# Substitutions in a minibinder against a Bacteroidota FCP1 homology domain-containing protein

The target was an FCP1 homology domain-containing protein from Bacteroidota.

Target sequence: MRKPTLILDLDGVLITTPMWKADEIDADGYSKFNANCVTNLNKLLSVFECDIILSSTRRTVKKLDEFNEIFKYRQINCPIKSFLPIYDHCKNRKEEIEQYINESDIVDFLIIDDDKSLNSLNPSIQNKLVRTELIKGFNEEKLNEAIRIIKRS

Starting binder sequence: QPEEPEPSPEEKAFMQELAIDNSTLRFLYLVARSRGVPFEEAKRAVREGEKMTLAEATRLFQRVIAAQ

Here is the predicted structure of the unmutated complex.
């Protein structure tokens, strides 16, 4: 039995710094995550056993093992299984996600991301999207939306 | 050290556009600005990057940063 996949972003999801401000830096030397958003993610993870695929652009400048230490330090209750691949021909997040879903043949998934290109996702993929807002992140409203999506499946 | 002065109204408006549009270009823009690329040059690079693949846009920003 295959676990469902959580395709998880960071900026606009767990990192809610306004664009004009530098991230606050945590004691481990990396950007602080919004504590409320982490709490909500852990609530989701408590009812949604999944593999996490990190889609953040930050994956282009830091290794998987480093992000797993970052998650562990911030008490996120699930490790990152792998990164979303970097595709040479994709123009936006929509294309990256559609290519990944199609090539990996996954059917059970949830996407948490704030990227506007996701408004144009194929409807069968878009109905599994929780689109956040940069400053608000994965707040209680978005947690409730995620729970409604996984219960429909 | 205190935070930098707030950006001009023009830059704030541009940043708001980026904040909701393209998360990769948003990240590349912020990296460029943190490395000292002036606002107008970083904005120009975003506008060019909107016409490219993400990989091509990344290489464009690498060049813009290196030219500083």
């Amino acid at each position: 039995m295959r676990k469902p996949t959580l395709i998880l972003d960071l900026d606009g999801v767990l990192i809610t710094t306004p664009m004009w401000k530098a991230d606050e830096i945590d004691a481990d030397g990396y950007s602080k995550f919004n504590a409320n958003c982490v709490t909500n993610l852990n609530k989701l993870l408590s009812v949604f056993e999944c593999d996490i695929i990190l889609s953040s652009t930050r994956r282009t400048v830091k290794k998987l093992d480093e992000f797993n230490e970052i998650f562990k330090y911030r008490q996120i209750n699930c490790p990152i299984k792998s990164f979303l691949p970097i595709y040479d021909h994709c123009k936006n997040r929509k294309e990256e996600i559609e290519q990944y879903i199609n090539e990996s043949d996954i059917v059970d998934f949830l996407i948490i991301d704030d990227d506007k290109s996701l408004n144009s996702l194929n409807p069968s993929i878009q109905n599994k999207l929780v689109r956040t807002e940069l400053i608000k992140g994965f707040n209680e409203e978005k947690l409730n939306e995620a729970i409604r999506i996984i219960k429909r499946s | 050290q205190p935070e930098e002065p707030e950006p001009s109204p023009e830059e704030k408006a541009f940043m708001q556009e980026l904040a909701i549009d393209n998360s990769t270009l948003r990240f590349l823009y912020l990296v460029a600005r943190s490395r000292g690329v002036p606002f107008e040059e970083a904005k120009r690079a975003v506008r060019e990057g909107e016409k490219m693949t993400l990989a091509e846009a990344t290489r464009l920003f690498q060049r813009v940063i290196a030219a500083q």

All structures and effects on binding are a model's predictions, presumably reasonable but not measured.

1. The binder substitutions E to Q at position 3 and S to H at position 23 made the design far less likely to bind than the start, by the model. Binder E3, in a loop, had made no steady contact, whereas S23 in helix 2 had hydrogen-bonded to target D115. The variant could not be placed reliably, so disruption at D115 was only a plausible cause. The start remained the parent.

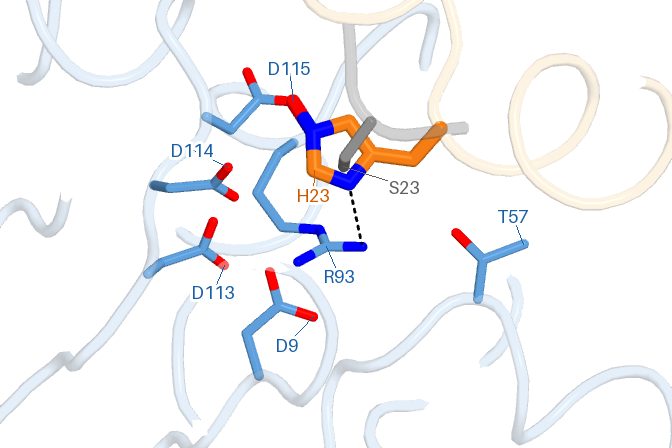
S to H at binder position 23, with the old side chain gray, the new one orange, and target residues including D114 and D115 blue. Only one of the repeated predictions is pictured each time, with dashes for its possible hydrogen bonds; some don't hold up in repeat predictions, and the text doesn't count them.

2. With L to R at position 30, computed binding went up sharply. In helix 2, the leucine had only rested against target M19. The arginine kept that contact, reached target T17, hydrogen-bonded to the K21 backbone and formed salt bridges with D11 and D23. Pairing with these carboxylates apparently outweighed the nearby positive charge of target R58. This design became the parent.

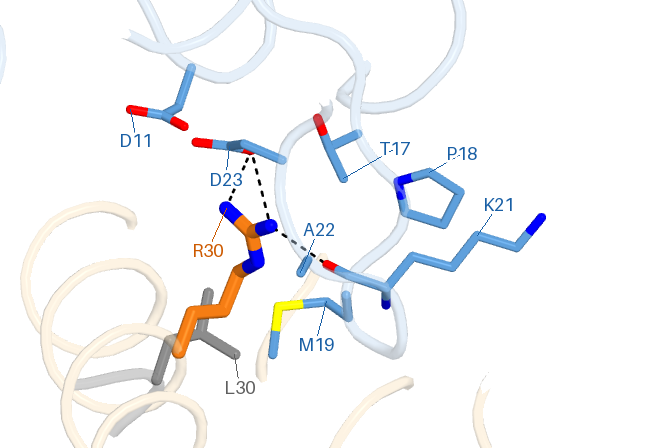
L to R at position 30, with target D11, T17, M19, K21 and D23.

3. A design combining E to L at position 3, E to G at position 4 and K to F at position 12 was more likely to bind, by the model. Binder L3 lay against target W20, K21 and A22 and made a backbone hydrogen bond with W20, while binder F12 in helix 1 also met W20. Neither old residue had made steady contact. Position 4 lost its hydrogen bond to target A22, but binder Q1 gained one. Covering the tryptophan with nonpolar groups probably helped, although no substitution was isolated. All three were carried forward.

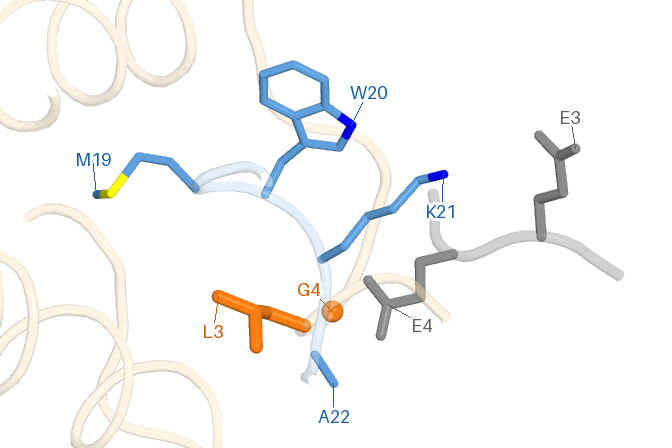
E to L at position 3 and E to G at position 4, with the old binder laid onto the new pose beside target W20, K21 and A22.

4. After D to Y at position 21 and R to H at position 30, computed binding went down. Binder Y21 in helix 1 only grazed the target, losing the backbone hydrogen bond to target K116. Binder H30 still reached target M19 and K21 but, being shorter and mostly neutral, made no salt bridge with D23. Either loss could have contributed, and the parent was kept.

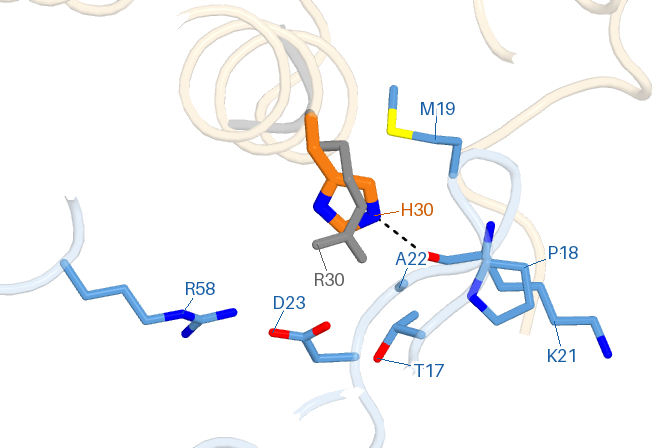
R to H at position 30, with target M19, K21, D23 and R58.

5. Substituting F to S at position 12 and N to K at position 22 lowered computed binding. The small, polar serine gave up the packing against target W20, while loop position 22 stayed at the fringe of the interface. Binder D21 and R26 also lost hydrogen bonds to the target backbone. Neither substitution was retained.

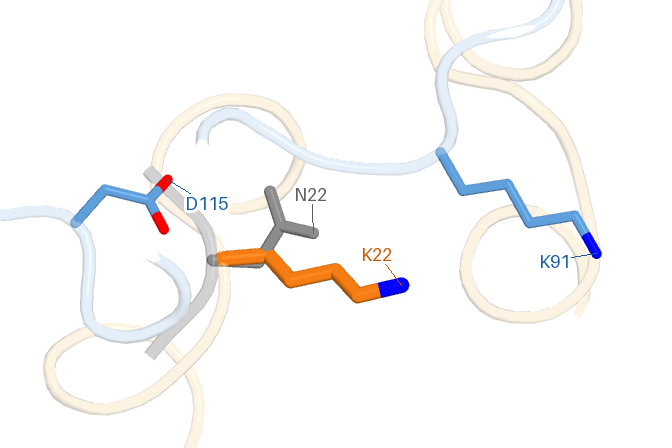
N to K at position 22, with target K91 and D115.

6. The design with F to D at position 12 and M to I at position 15 was less likely to bind than the parent, by the model. In helix 1, I15 touched target M19 and W20 as the methionine had. Binder D12 made no steady contact, however, and L3 also came away from W20. Reduced cover of that ring seemed the likelier cause, although binder P7 gained contact with it.

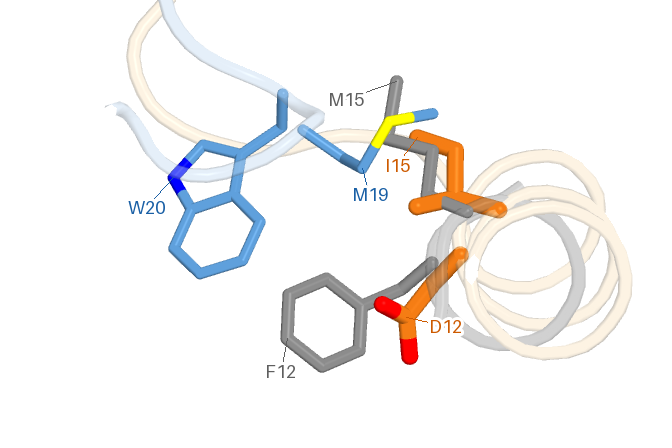
F to D at position 12 and M to I at position 15, with target M19 and W20.

7. With F to Y at position 27 and V to R at position 31, both in helix 2, computed binding went up. The tyrosine lay against target T57 and R58 as the phenylalanine had, and the long arginine reached target V61, which the valine had not. Binder L28 also gained contact with target T57, and binder R30 regained a salt bridge to target D11 that had lapsed in design 3. The credit could not be divided, and both substitutions entered the parent.

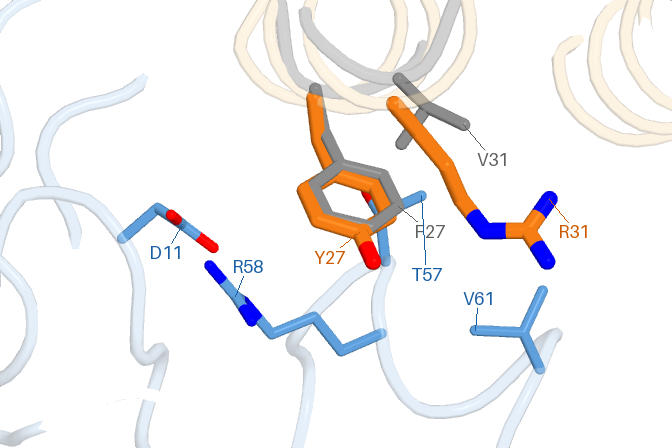
F to Y at position 27 and V to R at position 31, with target D11, T57, R58 and V61.

8. The substitutions D to E at position 21 and L to N at position 54 left computed binding about the same. Binder E21 exchanged a backbone hydrogen bond with target K116 for a salt bridge. In helix 4, N54 kept the backbone bond to target C90 but traded packing against K91, N92 and E96 for a hydrogen bond to E96. These exchanges may have been neutral or may have cancelled, and the parent was unchanged.

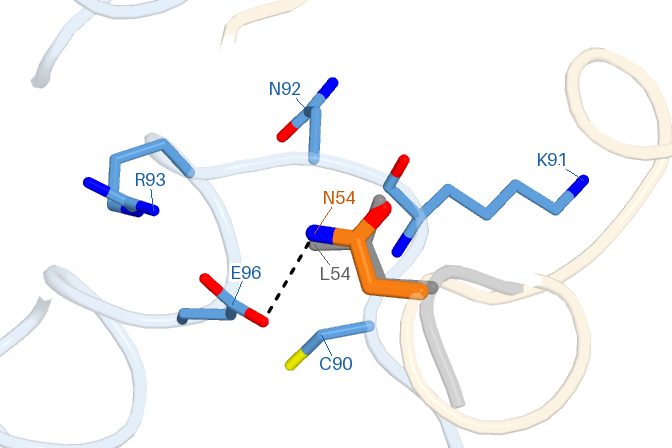
L to N at position 54, with target C90, K91, N92 and E96.

9. Together, L to V at position 3, D to H at position 21 and L to G at position 54 made the design much less likely to bind, by the model. Binder V3 held target W20 but no longer reached K21 or A22, and binder H21 lost the bond to target K116. The glycine kept only the backbone bond to target C90. Thinner contact at these separate sites may have added up.

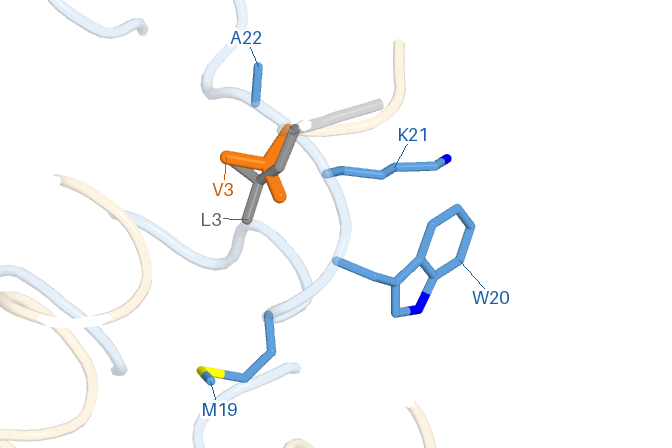
L to V at position 3, with target W20, K21 and A22.

10. Following M to L at position 15, R to F at position 26 and R to W at position 31, computed binding fell steeply. Binder R26 in helix 2 had formed a salt bridge with target D114 and a hydrogen bond to the D11 backbone. Phenylalanine could make neither, although it still lay against target M19 and L134. Binder L15 lost target W20, while the new tryptophan kept target V61. The lost polar contacts were a likely cause, though not an isolated one.

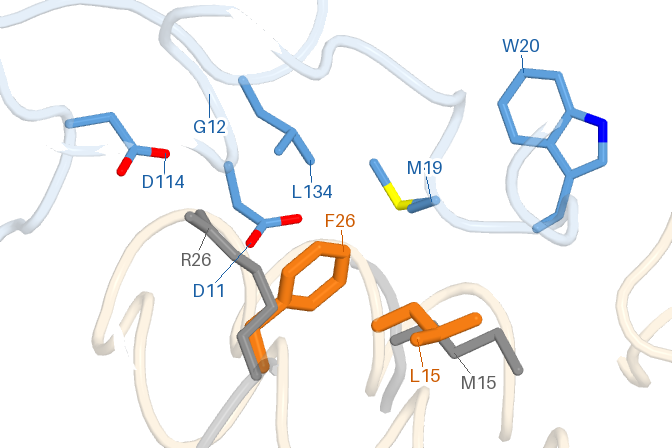
R to F at position 26 and M to L at position 15, with target D11, M19, W20, D114 and L134.

11. The single substitution R to D at position 26 left the design far less likely to bind, by the model. The aspartate kept none of the arginine's contacts, and binder L18 and Y29 came away from target M19. A short, negative side chain presumably could not stand in for a long, positive one paired with target D114.

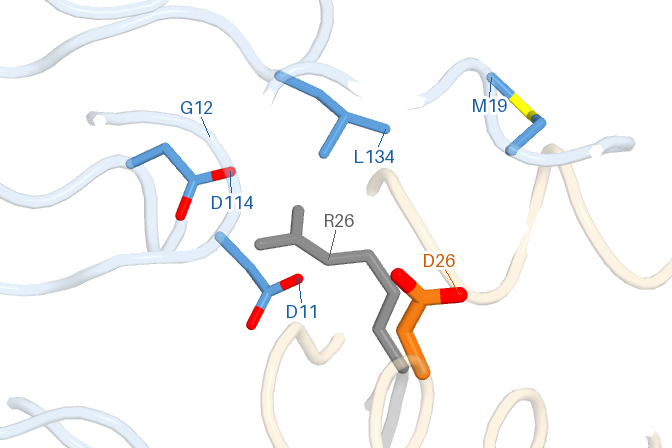
R to D at position 26, with target D11, M19, D114 and L134.

12. With F to W at position 12 and R to H at position 26, computed binding went down sharply. Binder W12 preserved the contact with target W20, but the histidine only brushed target M19 and L134 and lost the bonds to D11 and D114. This again suggested a need for arginine's reach and charge.

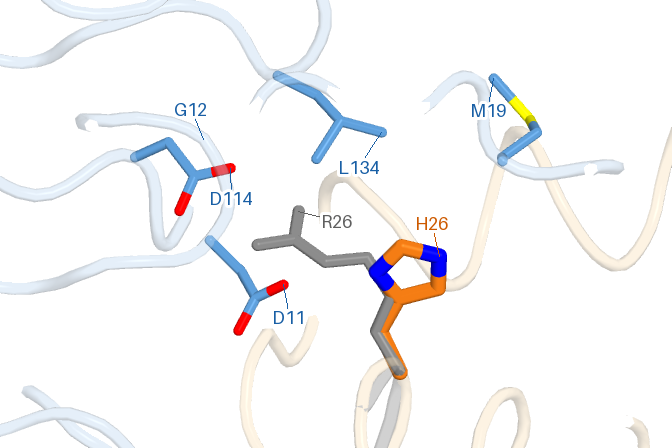
R to H at position 26, with target D11, M19, D114 and L134.

13. Changing L to R at position 18 made the design less likely to bind, by the model. The leucine in helix 1 had rested on target M19, whereas the arginine found no steady partner. Binder Q1 and L3 also lost their backbone bonds to the target. A charged group probably suited the nonpolar methionine poorly.

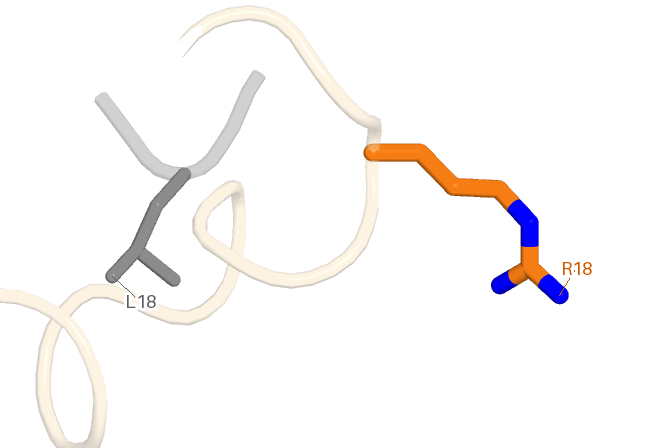
L to R at position 18, with the old binder laid onto the new pose and no target residue near enough to draw.

14. After R to N at position 26 and R to W at position 30, computed binding dropped far below that of the parent. Binder N26 made no steady contact. Binder W30 lay against target M19 and W20 and hydrogen-bonded to the M19 backbone, but the salt bridges to target D11, D23 and D114 were gone. Aromatic packing apparently could not replace them.

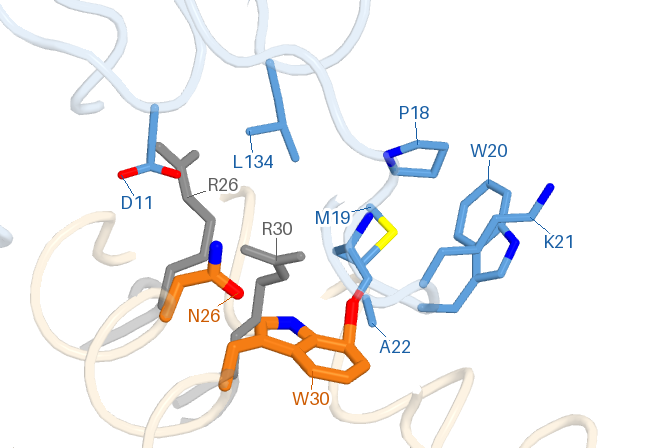
R to N at position 26 and R to W at position 30, with target D11, M19, W20 and L134.

15. A design carrying F to I at position 12 and N to F at position 22 was less likely to bind, by the model. Binder F22 gained contact with target S117, but the isoleucine did not engage target W20, and binder R26 lost its bond to the target D11 backbone. Nonpolar character alone may not have sufficed at position 12.

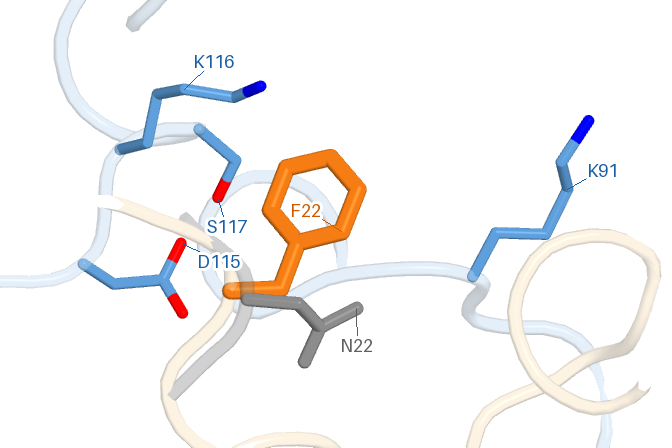
N to F at position 22, with target K91, D115, K116 and S117.

16. With S to H at position 23 alone, computed binding went down steeply. The histidine lost the serine's hydrogen bonds and packing with target D115, and binder D21 and T24 lost their bonds to target K116 and T57, respectively. The ring was probably too bulky for this close approach, which could also account for design 1.

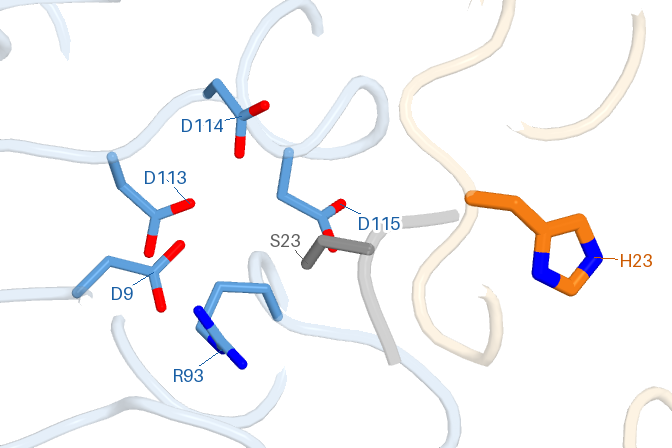
S to H at position 23, with target D9, R93, D113, D114 and D115.

Design 7, which accumulated the substitutions of designs 2, 3 and 7, was the best overall and far more likely to bind than the start, by the model.

Final binder sequence: QPLGPEPSPEEFAFMQELAIDNSTLRYLYRRARSRGVPFEEAKRAVREGEKMTLAEATRLFQRVIAAQ

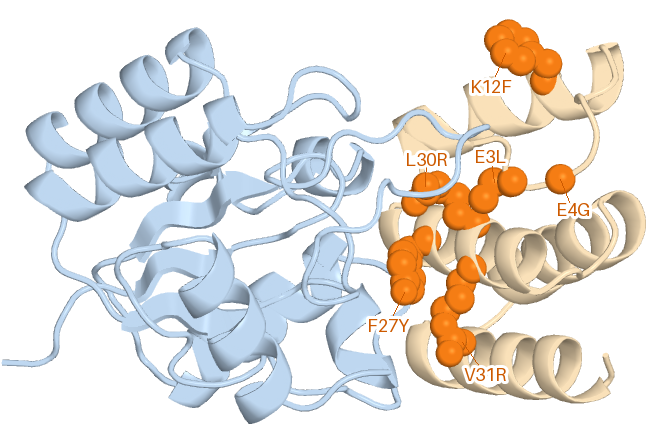
The final complex, with the target pale blue, the binder pale orange and side chains that differ from the start as orange spheres.

The predictions favored a binder whose helix 2 met the target's aspartates, with a small serine at position 23 for D115, arginine at 26 for D114, and arginine at 30 for D11 and D23. Single substitutions supported each of these, as well as leucine at 18 against target M19. Evidence from combined substitutions favored leucine at 3 and an aromatic ring at 12 around target W20, tyrosine at 27 with arginine at 31 along target T57, R58 and V61, and a side chain at 54 able to reach target E96. The predictions argued against bulk at binder position 23, charge at 18, uncovering target W20, and replacing the arginine at 26 or 30, even with a residue that still packed against the target.